Nanobody changes against a Rickettsia MerR-type protein

A histidine, flanked by a leucine and a glutamine, marks the helical site considered here on the HTH merR-type domain-containing protein from Rickettsia. The binder is a nanobody, numbered sequentially along its chain. All structures and binding outcomes are computational estimates, and none has been measured.

Target: MTNNKLTNKYYSASEVIKHLNIALHQLRYLETKNPDLSNYKINNRKYYTANDIDLLQKSLNKDITSLSTARIDILLTNFHNLSLQIKNILAAFSMTRV

Starting nanobody: QVQLVESGGGLVQAGGSLRLSCAASESTIRNYEVGWFRQAPGPEREFVATISPTGGSTYYRNSVKGRFTISRDNAKNTVYLQMNNMKPEDTAVYYCAAVDVDDYTGNDDYDYWGQGTQVTVSS

Backbone model:
């Protein structure tokens, strides 16, 4: 039995903002940009599918590249640099015997 | 039920600094997004800054970027707004507001509001 299956699970807004590393205010903004979201609610609280999260992640990446603010540019640069550093470290480690 | 109390307001000269605090009671705010809003003379309250429950994400109105910093200390149940290089147009009553991210309905309303603290920047 696998413990990491992501089939048919609904995620709370709390789980989504943690996953995307954004504020709730940003989540609301991204929702206005994405009409294809499921808009699923239970007891008037919003929930998200894995597909919704994927759409929001893609929209976040677009908005970061299309928005022209110094703060967003700094966050993007730091995130990209960290990701590249991790990739480079892993690639260097797998190619060399240290 | 969350109760919010702002403090740290006052009179400051242009170019000066002031630090606002938003102390929460009755309930922890560790699962809340907290924002600062302000109302100058006039009908509309304007957004200033927000911070995610963990503090990992912040968002600022453009006119305060680089001058204001929002932060939180969940162990003290308190959110802060550090205001540097203040300008006369920052004069307003400042309010903190909170929304439980688990109760998010898809609108941008905050459920709990403080009473406000006056900030006045003299030229």
């Amino acid at each position: 039995m696998t413990n990491n299956k992501l089939t048919n699970k609904y995620y709370s807004a709390s789980e989504v903002i943690k996953h995307l590393n954004i504020a709730l205010h940003q989540l609301r903004y991204l929702e206005t940009k994405n009409p294809d979201l499921s808009n699923y609610k239970i007891n008037n609280r919003k929930y998200y599918t894995a597909n919704d999260i994927d759409l929001l992640q893609k929209s976040l990446n677009k908005d970061i590249t299309s928005l022209s603010t110094a703060r967003i540019d700094i966050l993007l640069t730091n995130f990209h640099n960290l990701s590249l550093q991790i990739k480079n470290i892993l690639a260097a480690f797998s190619m060399t015997r240290v | 039920q969350v109760q919010l109390v702002e403090s740290g307001g006052g009179l400051v000269q242009a170019g000066g600094s002031l630090r606002l605090s938003c102390a929460a009671s009755e309930s922890t705010i560790r699962n809340y997004e907290v924002g600062w809003f302000r109302q100058a003379p006039g009908p509309e309250r304007e957004f200033v800054a927000t911070i995610s429950p963990t503090g990992g994400s912040t968002y600022y109105r453009n006119s305060v970027k680089g001058r204001f910093t929002i932060s939180r200390d969940n162990a003290k149940n308190t959110v802060y707004l550090q205001m540097n290089n203040m300008k006369p147009e920052d004069t307003a009553v400042y309010y903190c507001a909170a929304v439980d991210v688990d109760d998010y309905t898809g609108n941008d309303d905050y459920d709990y509001w403080g009473q406000g603290t006056q900030v006045t920047v003299s030229s």

Each candidate makes changes to the parent, the best design up to that point.

The first candidate combines S52F+T58D in CDR2 with Y104N in CDR3. The starting binder has no reliable pose, so the old residues have no assignable partners. Adding these changes should make binding weaker. The candidate also lacks a reliable pose, leaving the decline unexplained.

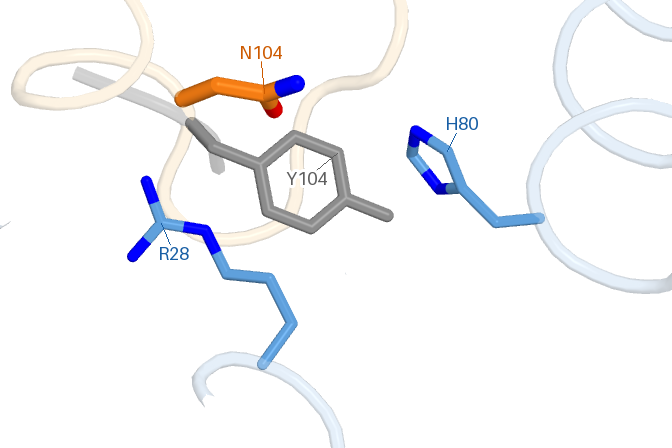
Y104N near target Arg28 and His80, with the old binder overlaid on the new pose, the old side chain gray, the new orange and target residues blue. Each close-up shows one of several predicted models, with close polar atoms joined by dashes; the text follows the consensus of the predictions, so the two can differ.

S57A+T105N alters CDR2 and CDR3, again without known contacts. The predicted interaction gains greatly in strength, and this becomes the parent. A pose emerges: binder Ala57 rests against target Ile22, while Asn105 packs against target Asn44 and makes a backbone hydrogen bond with Lys41. A methyl plausibly suits isoleucine better than a hydroxyl does, though neither change is isolated.

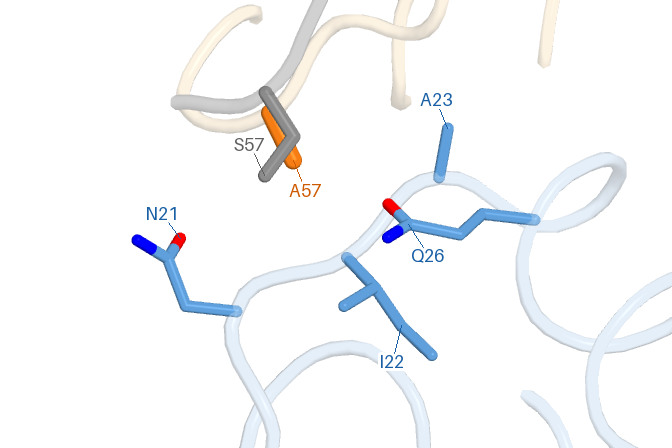
S57A with target Asn21, Ile22, Ala23 and Gln26.

E33Y+Y110F replaces a CDR1 glutamate that contacts target Ala23 and hydrogen bonds to the backbone of Leu24 and His25, and a CDR3 tyrosine grazing His25. The modelled hold on the target is much weaker. No dependable pose remains. Exposed backbone amides near a helix start suit a carboxylate, which tyrosine probably cannot replace.

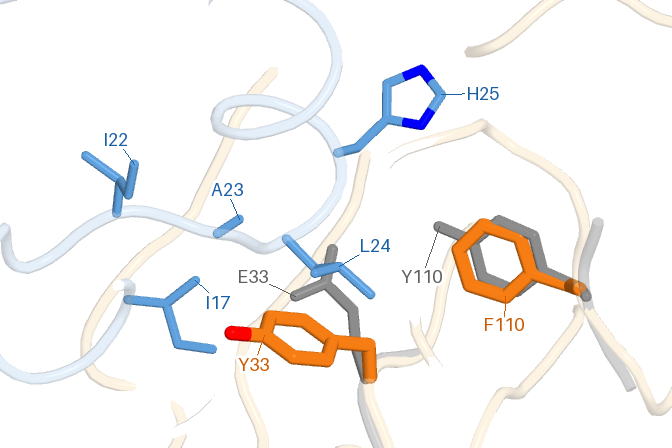
E33Y+Y110F overlaid on the parent's pose, near target Ala23, Leu24 and His25.

E33D+N105D+N107D shortens that glutamate and acidifies two CDR3 asparagines, one meeting target Lys41 and Asn44, the other brushing Arg28. These changes should make binding much weaker. The CDR3 pair keeps its contacts, but Asp33 reaches only target Leu24, which binder Val101 no longer packs against. Side-chain length at 33 appears to matter.

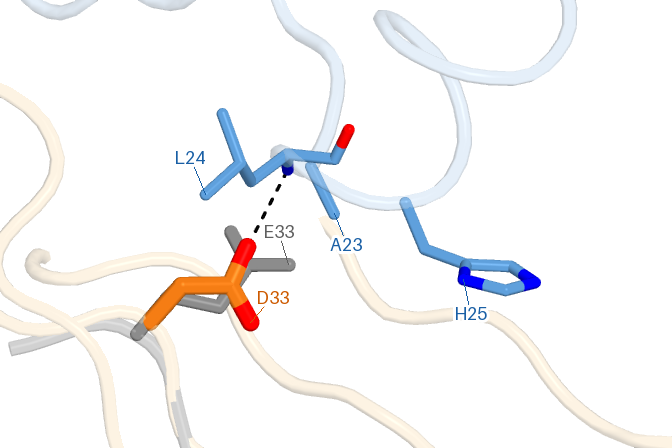
E33D with target Ala23, Leu24 and His25.

T50P+A57S changes CDR2 residues lying against target His25 and Ile22, respectively. The computed interaction loses much of the parent's strength. Pro50 meets target Ala23, Ser57 leaves Ile22, and binder Val101 loses Ala13. Restoring the hydroxyl at 57 may be the cost, but the proline is not ruled out.

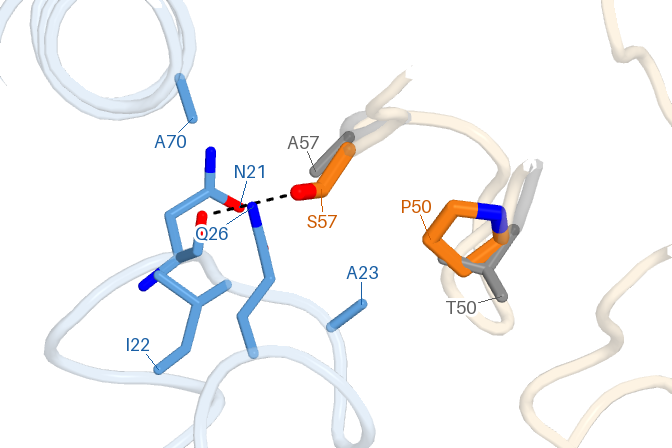
T50P+A57S near target Ile22, Ala23 and Gln26, with the old binder overlaid on the new pose.

D103Y+Y104V removes a CDR3 salt bridge to target Arg45 and a tyrosine nestled among target Ala13, Leu24, Leu27, Arg28, Glu31 and Lys46. That tyrosine also hydrogen bonds to Glu31 and pairs backbones with Lys46. The predicted hold is far weaker. The pose becomes uncertain, probably because valine supplies neither the ring's breadth nor its hydroxyl.

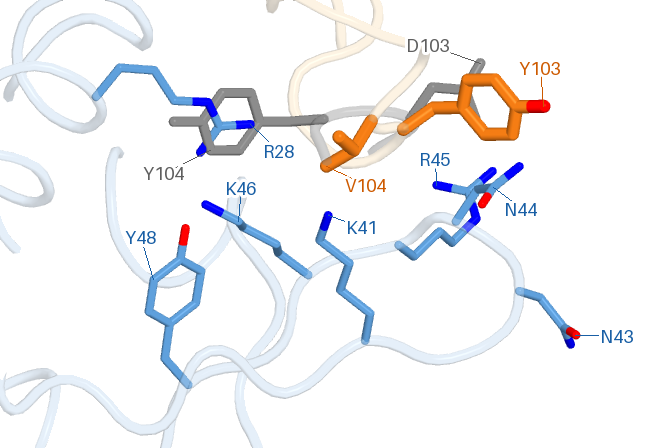
D103Y+Y104V near target Arg28, Arg45 and Lys46.

G56V+D102S+D108N changes a CDR2 glycine grazing target Asn21, a CDR3 aspartate with a backbone hydrogen bond to Arg45, and another brushing His25 and Arg28. Adding these should weaken binding. Asn108 packs against target Arg28, and binder Ser52 and Ala57 gain Ala23. Ser102 loses the Arg45 bond, but the contacts do not clearly explain the decline.

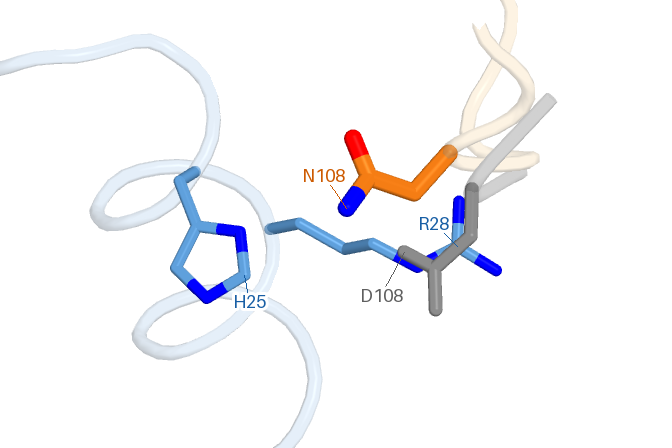
D108N with target His25 and Arg28.

D103E+D108V+D111K replaces three CDR3 aspartates: the partner of target Arg45, the one brushing His25 and Arg28, and one without steady contact. The interaction is predicted to gain strength, making this the parent. The salt bridge goes and Lys111 remains free, but Val108 packs against target Leu24 and Arg28. Binder Val99 also reaches Leu24, and Tyr110 hydrogen bonds to His25. Better nonpolar cover for the leucine is a likely contributor.

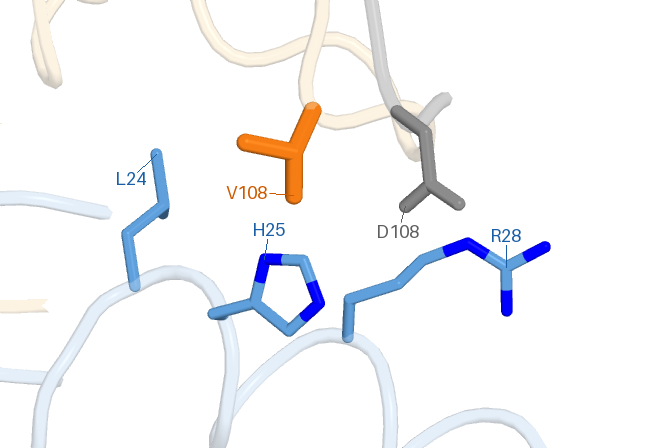
D108V with target Leu24, His25 and Arg28.

D102F+N107D+Y110M alters CDR3 residues that, in order, bond with target Arg45, skim Arg28 and bond with His25. The expected hold is much weaker. The binder shifts, bringing Phe102 to target Ser14 and Asp107 into a salt bridge with Lys41. Met110 has no steady partner, binder Val99 leaves Leu24, and Tyr104 leaves Leu27 and Arg28. The new contacts apparently cannot repay those losses.

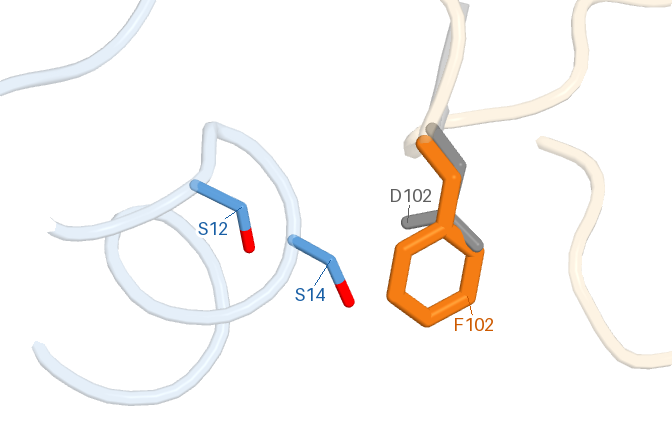
D102F with target Ser12 and Ser14.

A57F+N105I+V108L changes binder residues touching target Asn21 and Ile22, Lys41 and Asn44, and Leu24 and Arg28, respectively. The substitutions should make binding far weaker. No credible pose survives; the larger hydrophobes may crowd positions that already fit.

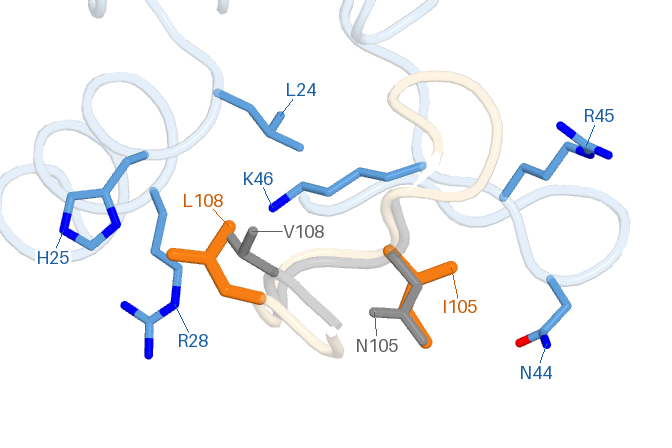
N105I+V108L near target Leu24, Arg28 and Asn44.

S52I+Y59H+Y104S replaces a CDR2 serine grazing target Ile22, a tyrosine against His25 and Gln26, and the CDR3 tyrosine bonded to Glu31. The modelled interaction loses a great deal of strength. The binder has no settled placement, consistent with serine leaving the ring's space at 104 empty.

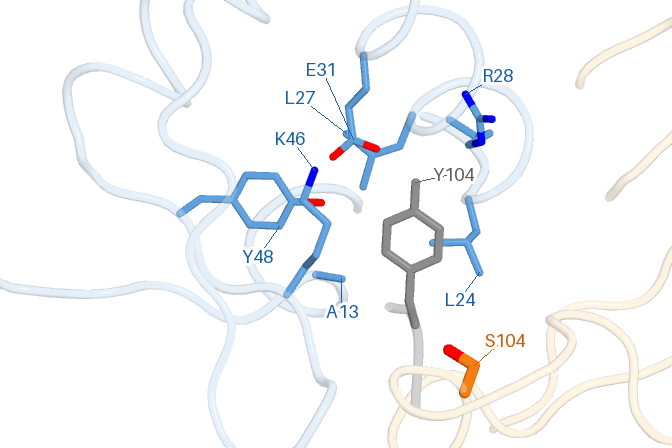
Y104S overlaid on the parent's pose, near target Leu24, Leu27, Glu31 and Lys46.

T50N+G106F+Y110I changes two binder contacts with target His25 and a CDR3 glycine that makes a backbone hydrogen bond with Arg28. The predicted hold is far weaker. With no reliable pose, the cause is uncertain, but the loop may need glycine's small size or flexibility.

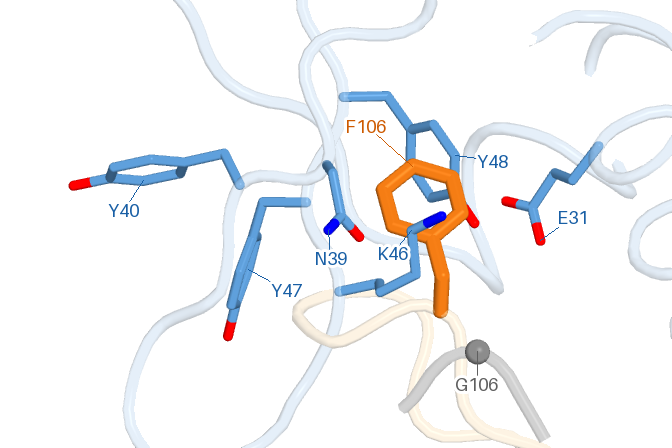
G106F overlaid on the parent's pose, near target Glu31, Lys46 and Tyr48.

G56L+A57G+G106K alters the CDR2 pair beside target Asn21 and Ile22, plus that same CDR3 glycine. Adding these should weaken binding greatly. Leu56 packs against target Asn21 and binder Thr54 gains Lys18, but Gly57 touches only lightly and Lys106 loses the Arg28 bond. Target Leu24, Leu27 and Lys41 also lose CDR3 contacts, suggesting a disturbed loop.

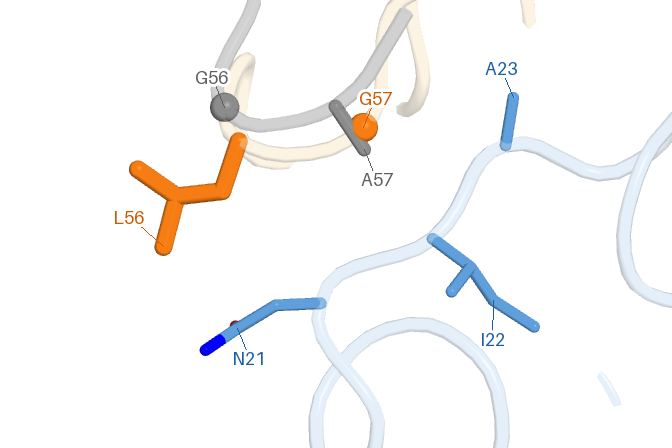
G56L+A57G with target Asn21, Ile22 and Ala23.

A57V+Y59I+V101L changes the CDR2 residues against target Asn21, Ile22, His25 and Gln26, and a CDR3 valine against Ala13, Ser14, Ile17 and Leu24. The computed interaction loses considerable strength. The pose moves: Val57 adds target Ala23, Leu101 loses Ala13, and Ile59 makes only glancing contact. Binder Val108 gains His25, but Phe47 leaves it and Glu33 loses its bond there. Extra bulk may displace the binder.

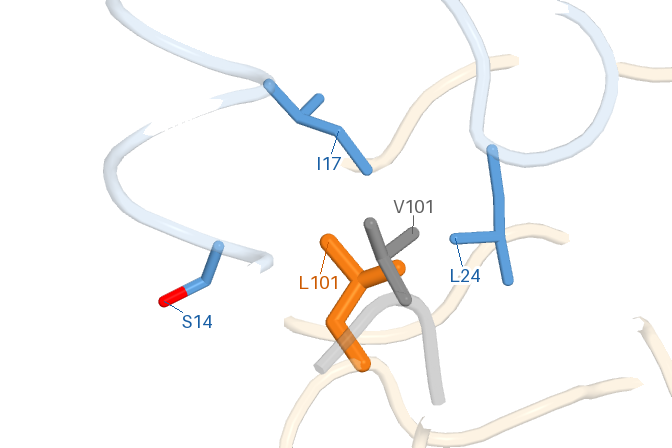
V101L near target Ser14, Ile17 and Leu24, with the old binder overlaid on the new pose.

E103D+N105T+V108D restores starting CDR3 residues at positions facing target Arg45, Lys41 and Asn44, and Leu24 and Arg28. The predicted hold is weaker. The salt bridge returns, and Thr105 keeps the asparagine's contacts. Asp108 leaves target Leu24 and hydrogen bonds to His25, while binder Tyr110 loses that bond. Covering the leucine seems worth more than the charge pair.

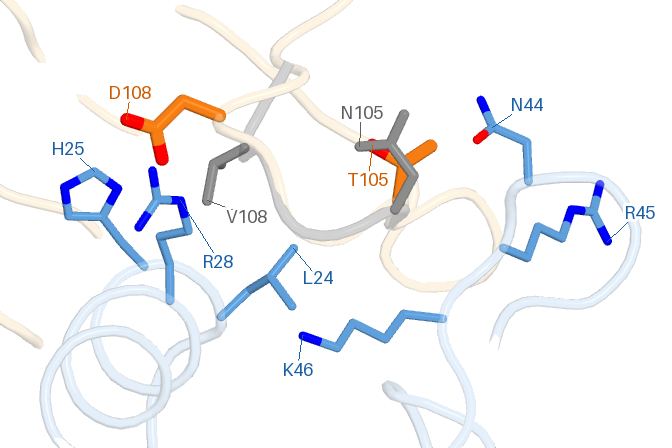
N105T+V108D near target Leu24, His25, Arg28 and Asn44.

G106L+Y110H replaces the CDR3 residues hydrogen bonded to target Arg28 and His25. Adding the pair should make binding much weaker. The pose is no longer dependable, again consistent with little room at 106, although the lost tyrosine may contribute.

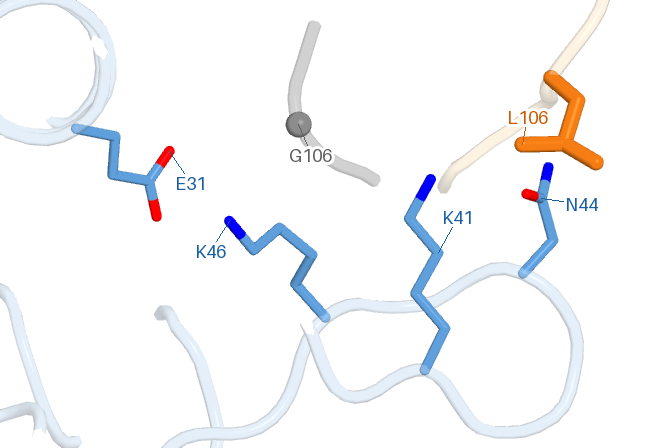
G106L overlaid on the parent's pose, near target Glu31, Lys41 and Lys46.

P53L+Y104K+Y110F changes a CDR2 proline brushing target Ile17 and the CDR3 tyrosines bonded to Glu31 and His25. The interaction is expected to lose much of its strength. No convincing pose forms. Lysine could pair with target Glu31 but probably cannot mimic a ring, and phenylalanine lacks tyrosine's hydroxyl.

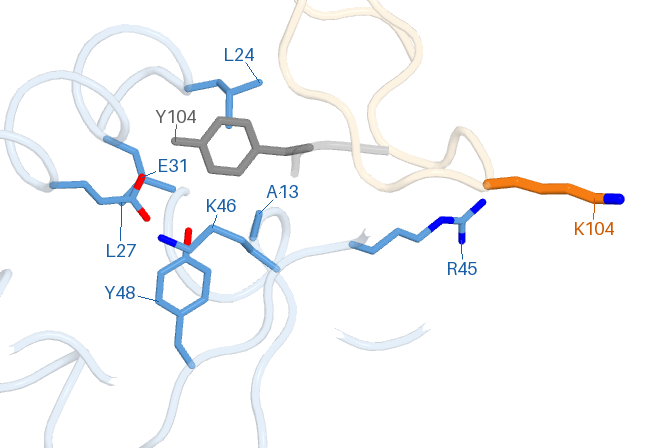
Y104K overlaid on the parent's pose, near target Leu24, Leu27 and Glu31.

G56A+E103S+N107L alters binder residues that only skim target Asn21, Asn44, Arg45 and Arg28. The modelled hold is about unchanged, and the parent stays. Ala56 and Ser103 still touch lightly, while Leu107 has no steady partner, suggesting peripheral positions.

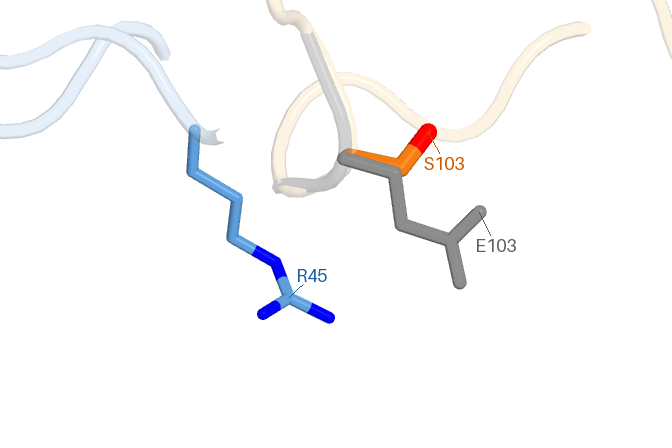
E103S with target Arg45.

T50P+T58N+D102R changes a CDR2 threonine against target His25, another grazing Ala23 and Gln26, and the CDR3 aspartate bonded with Arg45. Adding these should make binding tighter, and they are carried forward. Pro50 packs against target Ala23, Asn58 hydrogen bonds to the Asn21 backbone, and binder Thr54 gains Lys18. These gains plausibly outweigh Ala57 leaving Ile22 and Arg102 losing the Arg45 bond. Proline at 50 is evidently tolerated in this setting.

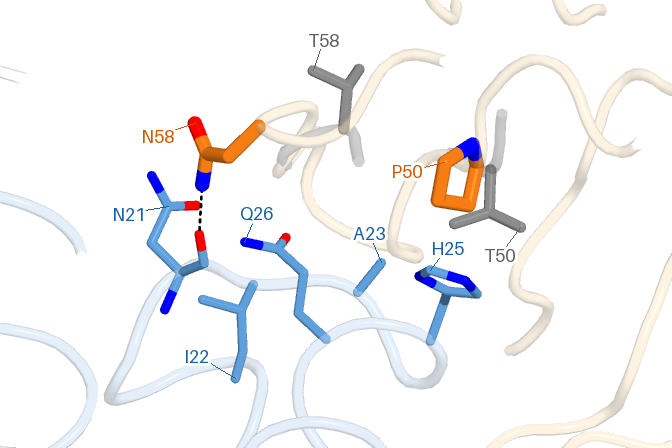
T50P+T58N with target Asn21, Ala23, His25 and Gln26.

This last candidate is the best overall, with a confidently modelled interface and far stronger predicted binding than the start. It carries T50P+S57A+T58N+D102R+D103E+T105N+D108V+D111K.

Final nanobody: QVQLVESGGGLVQAGGSLRLSCAASESTIRNYEVGWFRQAPGPEREFVAPISPTGGANYYRNSVKGRFTISRDNAKNTVYLQMNNMKPEDTAVYYCAAVDVREYNGNVDYKYWGQGTQVTVSS

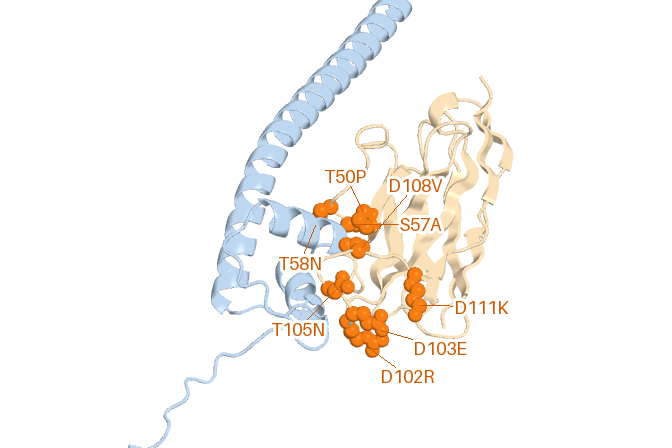
The final complex, target pale blue and binder pale orange, with side chains that differ from the start as orange spheres.

The predictions favor a binder that surrounds target Leu24 with valines at 101 and 108 and a tyrosine at 104, which also bonds to Glu31 and the Lys46 backbone. They favor glutamate at 33, long enough to reach the backbone of both Leu24 and His25. In CDR2, the preferred combination keeps alanine at 57 and sets Pro50 against target Ala23, Asn58 at the Asn21 backbone and Tyr59 against Gln26. Binder Pro53, Thr54 and framework Phe47 add packing against target Ile17, Lys18 and His25, and position 105 reaches Lys41 and Asn44 with either asparagine or threonine.

Because changes come in groups, the cautions are inferences: avoid replacing binder Glu33, Tyr104, Gly106 or Tyr110, adding bulk at 57, 101 or 108, or trading nonpolar packing for a salt bridge. Binder positions 56, 103 and 107 appear to offer the most freedom.